Researcher: The target is a DUF2922 domain-containing protein from Clostridium, possibly a single domain of it: MDTTQTIKLIFKSSEGEKVSMSINNAKENLKKDEISAAMDTVIEKNIFDTKYGNLVEKAGAQVIERNVTKYEMS

The starting nanobody is: QVKLEESGGGSVQAGGSLRLSCAASGHTFSDYTMGWFRQVPGKEREGVARIYIKYGLAWYADSVRDRFTISQDNAKNTVYLQMNSLKLEDTAIYYCTLEEVRSYGSRERYKVWGQGTQVTVSS

Predicted complex (target, then binder):
């Protein structure tokens, strides 16, 4: 059984467009506060200039968990 | 002085895969991003994927989302770009970049570019 997590972060730009980013293959369960702090850092330090302007608002976050169960059929 | 060592380019048929590598040395930044831009001759370069090293937070251009994956190995100061399901449109020179992260407006951000790696996708 294999479990993977992707954390999708959604921001709003100064022009009003939504911009998504992700943390792939997260191995630890990040808490909401840790996710929020990462998003605050992205906004505060203006890390990603986009074609839609600066990222100015946290619009959401999703934890996406994928579980794989494999069956061998003989 | 920051040095970027790039590898992994080449030629592949459409639908194939390649992995690019970029190793960084000679910097002391605690907070930075790494990533790739690409350029087709005669056109403006475009961002492909970037990763904020501190959190492993990745951004992808829409044209490559779900096909390319950027990852990091912090012990080696190296990032990787796994390129799957390659298309003819992905043919370009791919440049590794490293950019300092700091508060906006305090001073000019440090940014460095690699020499470029050719990726050619044929049918």
């Amino acid at each position: 059984m294999d479990t993977t997590q992707t954390i999708k972060l959604i921001f709003k730009s100064s022009e009003g467009e939504k911009v998504s980013m992700s943390i792939n293959n997260a191995k630890e369960n990040l808490k909401k506060d840790e996710i929020s702090a990462a998003m605050d850092t992205v906004i505060e330090k203006n890390i990603f200039d986009t074609k839609y302007g600066n990222l100015v608002e946290k619009a959401g976050a999703q934890v996406i968990e994928r579980n794989v169960t494999k069956y061998e059929m003989s | 002085q920051v040095k970027l060592e790039e590898s992994g380019g080449g030629s592949v048929q459409a639908g194939g895969s390649l992995r690019l590598s970029c190793a960084a040395s000679g910097h002391t930044f605690s907070d930075y991003t790494m990533g790739w831009f690409r350029q087709v001759p005669g056109k403006e370069r475009e961002g492909v994927a970037r990763i904020y090293i501190k959190y492993g937070l990745a951004w992808y251009a829409d044209s490559v989302r779900d096909r390319f994956t950027i990852s990091q190995d912090n012990a080696k100061n190296t990032v990787y770009l796994q390129m799957n399901s390659l298309k003819l449109e992905d043919t370009a020179i791919y440049y590794c970049t490293l950019e300092e992260v700091r508060s906006y407006g305090s001073r000019e951000r440090y940014k460095v570019w690699g020499q470029g790696t050719q990726v050619t996708v044929s049918s």

Modeller: All structures and binding effects here are predictions from modelled interfaces, not measurements.

Researcher: Numbering each chain sequentially, should the binder with phenylalanine in place of Thr33 bind worse than the starting template?

Modeller: Yes, it is predicted to bind far worse. Thr33, in CDR1, only grazes the target's Ile47, and with phenylalanine no reliable pose emerges. The ring probably needs more room than this spot offers.

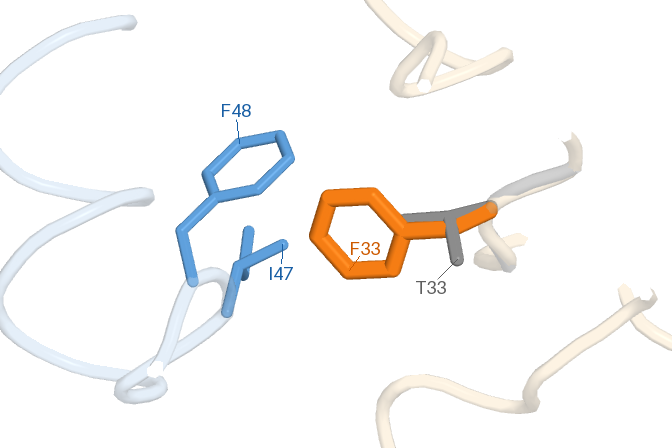
Phenylalanine in place of Thr33, laid onto the template's pose near Ile47 and Phe48, with the old side chain gray, the new one orange and target residues blue. Dashes in these pictures mark polar contacts in a single prediction; some don't hold up in repeat predictions, and the text doesn't count them.

Researcher: Characterise the effect of threonine in place of Lys111.

Modeller: Neutral: predicted binding is about the same. Neither residue keeps steady contact with the target from this CDR3 position. The binder's Arg109 trades a hydrogen bond to the target's Lys45 backbone for a salt bridge with Asp49, without evident benefit. The template keeps lysine.

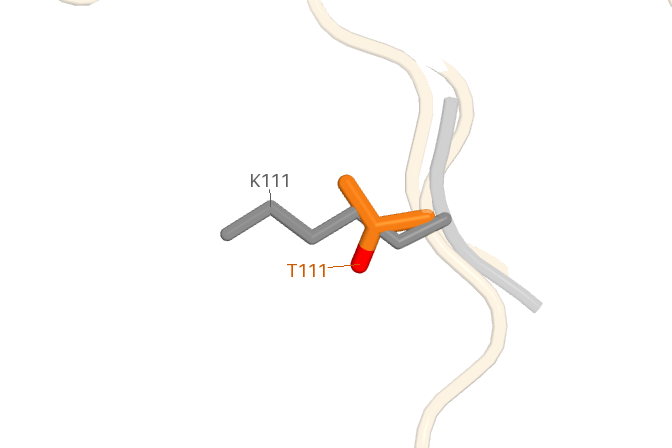
Threonine in place of Lys111, with no target residue near enough to draw.

Researcher: How would proline in place of Ala58, with alanine in place of Arg102, change the interaction?

Modeller: They are expected to weaken it. Ala58, in CDR2, makes a backbone hydrogen bond with Ser22 on a target strand. Proline, which has no amide hydrogen, merely rests against that serine. The binder's Tyr55 also loses its hydrogen bond to Thr41, though its Asp62 gains a salt bridge with Lys51. Position 102 only brushes the target's Lys45 either way, so I suspect proline, but the mutations are not separated.

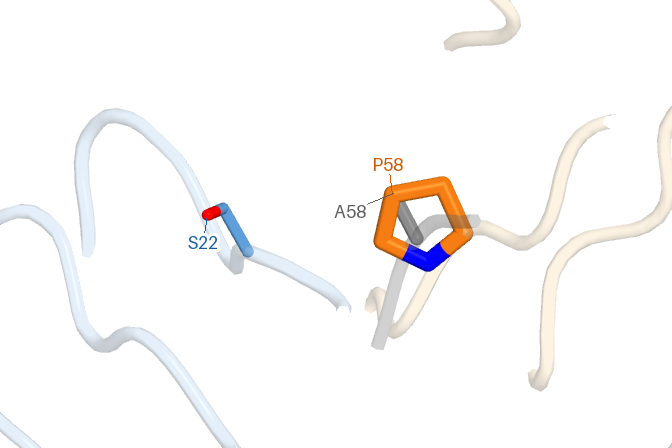
Proline in place of Ala58, beside the target's Ser22.

Researcher: Should the variant with tryptophan in place of Tyr52 bind worse than the template?

Modeller: Yes, worse in the predictions. Tyr52, in CDR2, lies against the target's Thr41, Ile47 and Phe48. Tryptophan keeps these and reaches Val42, but the binder's Asp31 loses its salt bridge with Lys45, and Tyr55 loses its Ala38 contact and Thr41 hydrogen bond. The larger ring may displace its neighbours.

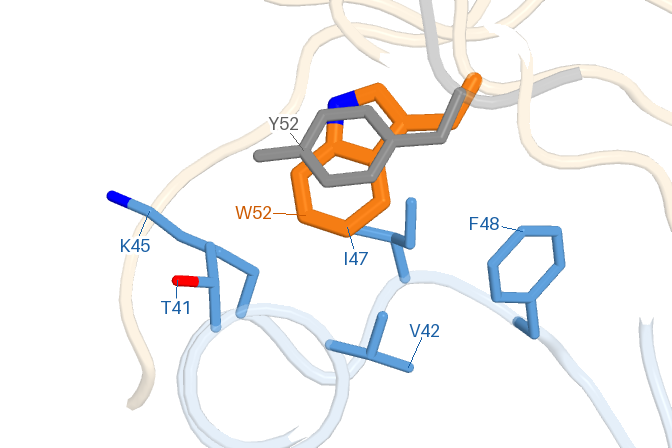
Tryptophan in place of Tyr52, among the target's Thr41, Val42, Lys45, Ile47 and Phe48.

Researcher: Characterise the effect of arginine in place of Tyr52 together with glutamate in place of Arg109.

Modeller: Strongly unfavourable: predicted binding suffers greatly, and the pose becomes uncertain. Position 52 would bring a charge to a largely hydrophobic patch. Glutamate cannot donate the hydrogen bonds that Arg109, in CDR3, makes to the target's backbone at Lys45 and Asn46. Either mutation could be responsible.

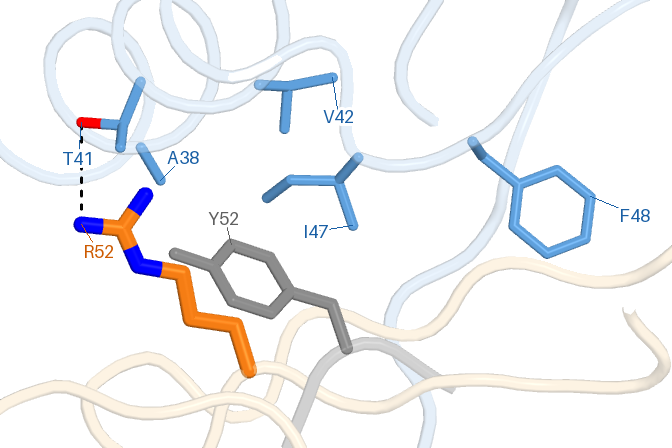
Arginine in place of Tyr52, with the target's Ala38, Thr41, Val42, Ile47 and Phe48.

Researcher: How would glutamine in place of Arg102 change the interaction?

Modeller: It likely wouldn't, according to the predictions. Both side chains only skim the target's Lys45, so this CDR3 charge seems dispensable. The template stays as it is.

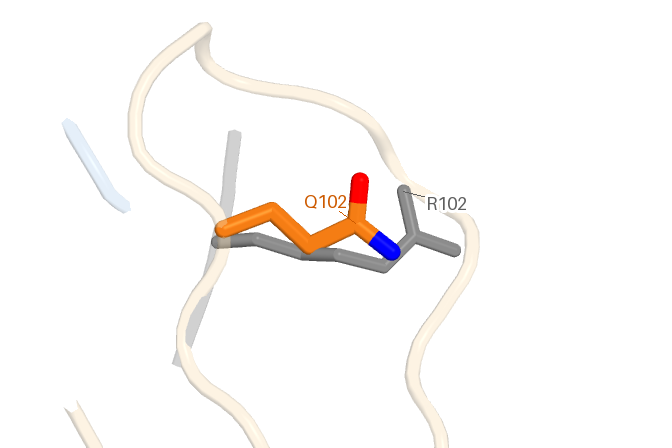
Glutamine in place of Arg102, with no target residue near enough to draw.

Researcher: Should serine in place of Tyr104 make binding worse?

Modeller: No, predicted binding is about the same. Tyr104 hardly meets the target's Asn46, and serine is equally marginal beside Glu44. This CDR3 ring appears to contribute little, and the mutation is not kept.

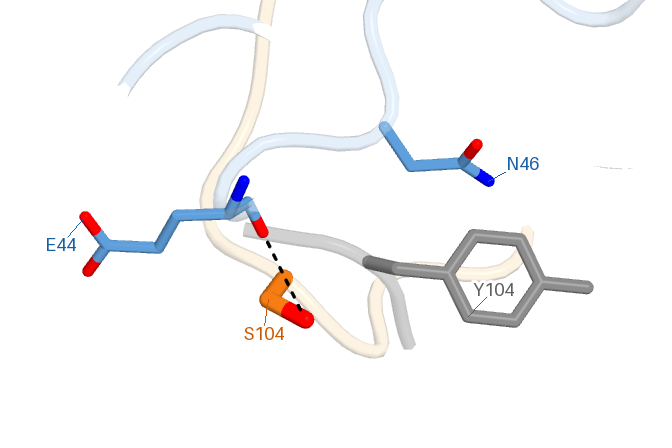
Serine in place of Tyr104, near the target's Glu44 and Asn46.

Researcher: Characterise the effect of tyrosine in place of Leu57.

Modeller: Very unfavourable: computed binding falls sharply, with no dependable pose. Leu57, in CDR2, nestles against the target's strand residues Leu9, Met21, Ser22 and Ile23. A rigid ring with a polar tip probably fits this mostly hydrophobic site poorly.

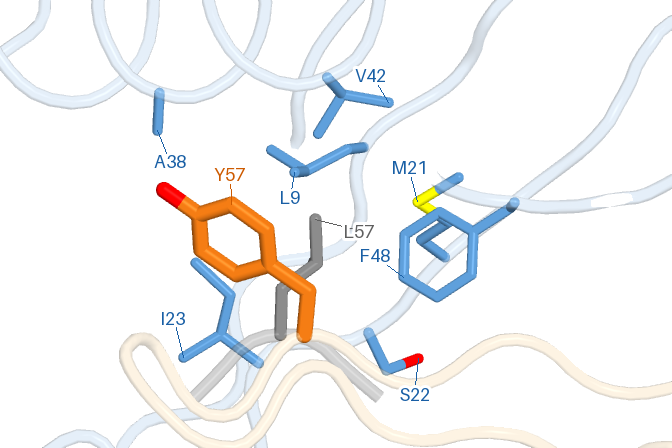
Tyrosine in place of Leu57, with target residues including Leu9, Met21, Ser22 and Ile23.

Researcher: How would leucine in place of Tyr52 change the interaction?

Modeller: It is predicted to weaken it. Leucine keeps the target's Ile47 but loses Thr41 and Phe48. Hydrophobicity alone seems insufficient: given the tryptophan result, this site appears to suit a ring of tyrosine's size.

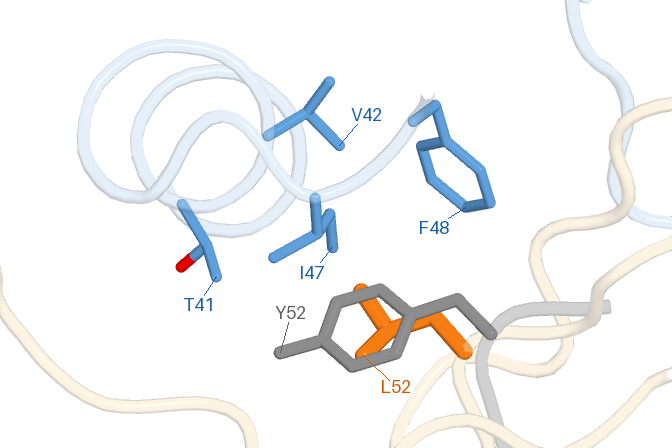
Leucine in place of Tyr52, facing the target's Thr41, Val42, Ile47 and Phe48.

Researcher: Should the variant with arginine in place of Tyr55 bind worse than the template?

Modeller: Yes, it is expected to bind worse, and its pose is unresolved. Tyr55, in CDR2, covers Ala38 and Thr41 on the target's helix and hydrogen-bonds to Thr41. A flexible, charged chain is probably a poor substitute for a flat ring there.

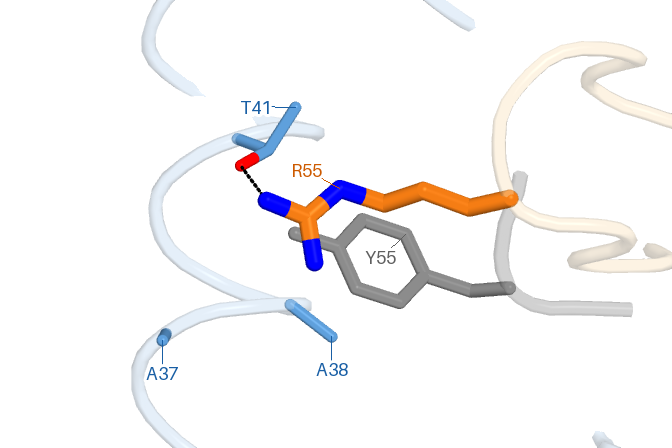
Arginine in place of Tyr55, beside the target's Ala37, Ala38 and Thr41.

Researcher: Characterise the effect of glutamine in place of Gly56.

Modeller: Neutral: modelled binding is essentially unaltered. Gly56 lightly touches the target's Ser22 and Ile23, and glutamine adds only a glancing contact with Asn24. There seems to be room but little to grip, and glycine stays.

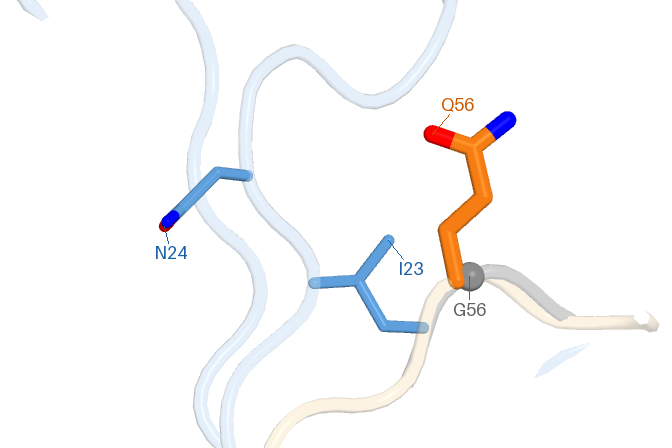
Glutamine in place of Gly56, near the target's Ile23 and Asn24.

Researcher: How would phenylalanine in place of Tyr55 change the interaction?

Modeller: It is predicted to strengthen it, and this variant becomes the template. The ring still covers the target's Ala38 and Thr41, without the hydrogen bond. Meanwhile the binder's Tyr52 loses Thr41, and its Lys54 approaches the like-charged Lys45. These contacts don't explain the gain, though a wholly nonpolar ring may sit more comfortably on the helix.

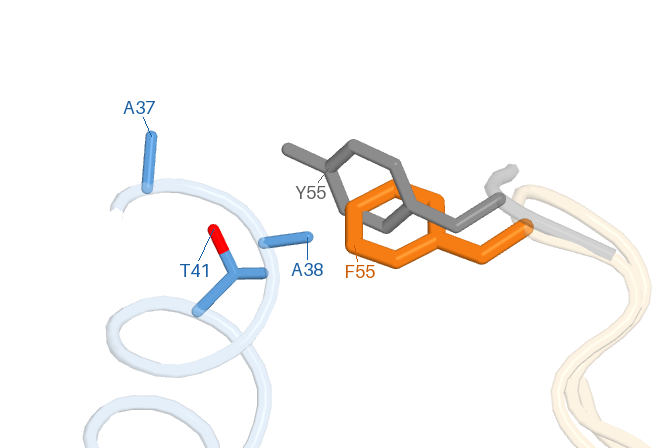
Phenylalanine in place of Tyr55, against the target's Ala37, Ala38 and Thr41.

Researcher: Should serine in place of Glu99, with arginine in place of Glu108, bind worse than this template?

Modeller: No, the variant is predicted to bind better, and both mutations are carried forward. Neither CDR3 position contacts the target steadily, before or after, but the binder's Arg109 now lies against Asp49 and forms a salt bridge. Removing negative charge may ease the approach to that aspartate. However, the same bridge brought no evident gain in the Lys111 variant, and neither mutation can be credited alone.

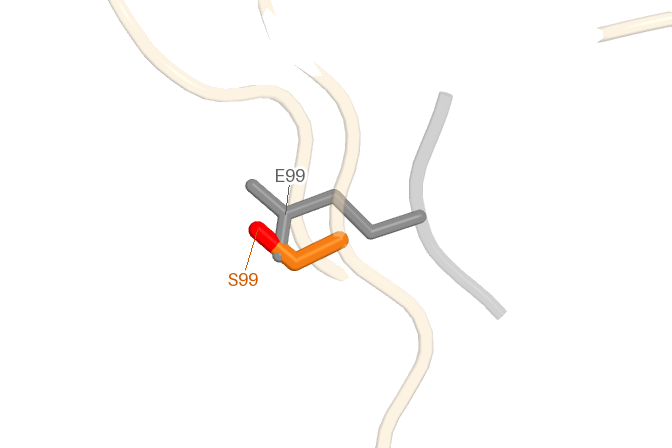
Serine in place of Glu99, with no target residue near enough to draw.

Researcher: Characterise the effect of tyrosine in place of Phe55.

Modeller: Unfavourable: predicted binding suffers. In the current template, Phe55 touches the target's Val42 as well as Ala38 and Thr41. Tyrosine loses Val42 and makes no steady hydrogen bond. The binder's Tyr52 regains Thr41, but Arg50 loses its salt bridge and backbone hydrogen bond with Asp49. Phenylalanine is thus preferred in both backgrounds, and stays.

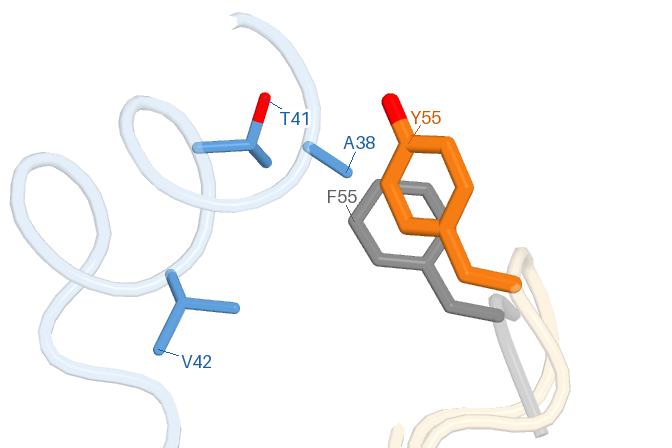
Tyrosine in place of Phe55, by the target's Ala38, Thr41 and Val42.

Researcher: How would phenylalanine in place of Thr33 change the interaction in this template?

Modeller: It is expected to weaken it greatly, as before. Thr33 now sits against the target's Phe48, and the ring again leaves no trustworthy pose, consistent with crowding.

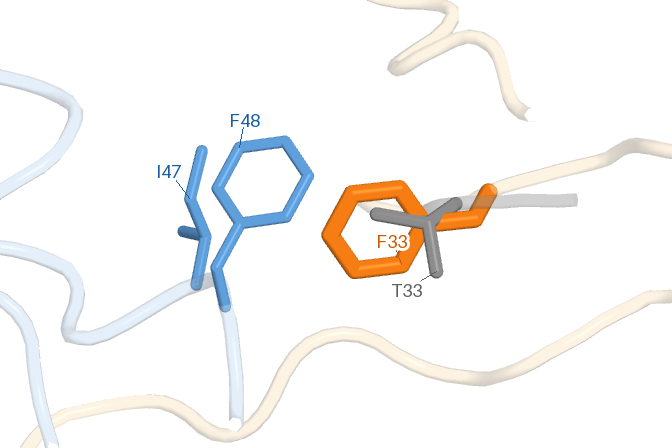
Phenylalanine in place of Thr33, near the target's Ile47 and Phe48.

Researcher: Should valine in place of Thr33 make binding worse?

Modeller: Yes, it is predicted to be worse than the template. Valine is similar in size but only grazes the target's Ile47 and Phe48, and the binder's Arg109 no longer packs against Asp49. Size cannot be the whole story. Threonine's hydroxyl may help, though no hydrogen bond to the target shows it.

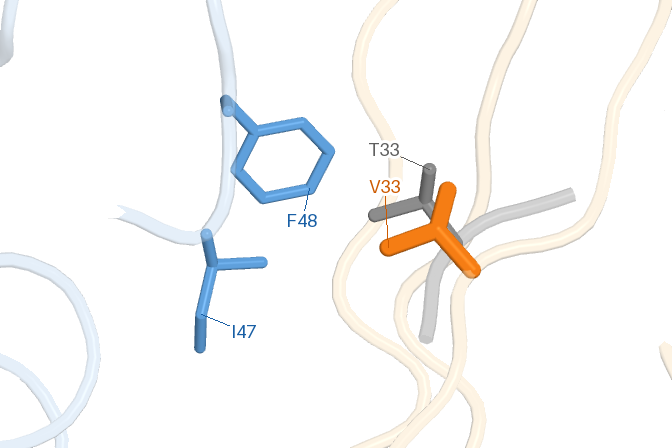
Valine in place of Thr33, beside the target's Ile47 and Phe48.

Researcher: Characterise the effect of methionine in place of Leu57.

Modeller: Favourable: predicted binding improves, and the mutation is kept. Methionine retains the target's Leu9, Met21 and Ile23, gives up Ser22 and Phe48, and reaches Phe11 and Val42. The binder's Lys111 also gains a salt bridge with Asp49. A slender, flexible chain can probably thread between strands and helix where tyrosine cannot.

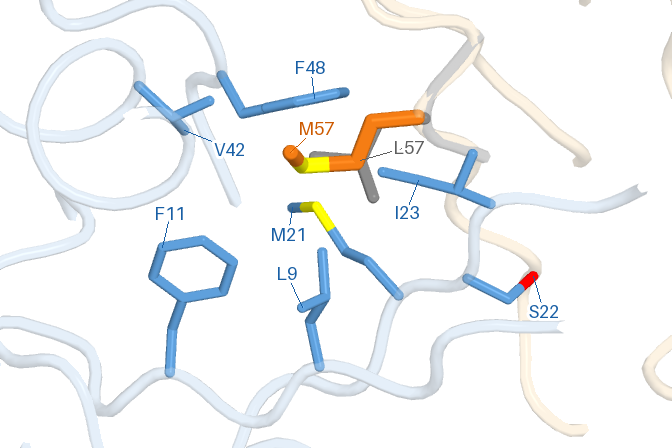
Methionine in place of Leu57, among target residues including Leu9, Phe11, Met21, Ile23 and Val42.

Researcher: Which design is best overall?

Modeller: The one combining Phe55, Met57, Ser99 and Arg108. It has a confidently modelled interface and is predicted to bind far better than the start: QVKLEESGGGSVQAGGSLRLSCAASGHTFSDYTMGWFRQVPGKEREGVARIYIKFGMAWYADSVRDRFTISQDNAKNTVYLQMNSLKLEDTAIYYCTLSEVRSYGSRRRYKVWGQGTQVTVSS

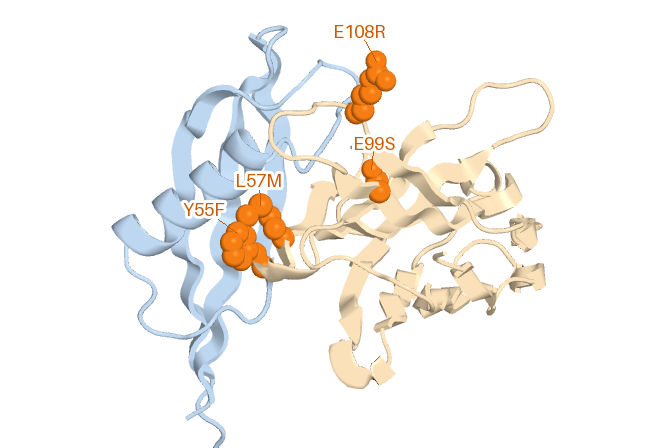
The whole final complex, target pale blue and binder pale orange, with side chains that differ from the start as orange spheres.

Researcher: What does this target want from a binder?

Modeller: The predictions favour a closely fitted, hydrophobic CDR2. That means flexible Met57 against the target's strands, nonpolar Phe55 on its helix, and Tyr52 across its Val42, Ile47 and Phe48. The binder's Ala58 pairs with the Ser22 backbone, Trp59 rests on Met21, and small, polar Thr33 meets Phe48.

Around that core, they favour complementary charges: the binder's Asp31 for the target's Lys45, and its Arg50, Arg109 and Lys111 for Asp49, perhaps helped by a less acidic CDR3. Binder positions 56, 102, 104 and, in the starting background, 111 tolerate the mutations tried.

They disfavour phenylalanine or valine at binder position 33, tryptophan or leucine at 52, arginine or tyrosine at 55, and tyrosine at 57. Arginine at 52, glutamate at 109 and proline at 58 are also suspect, though each appears only alongside another mutation.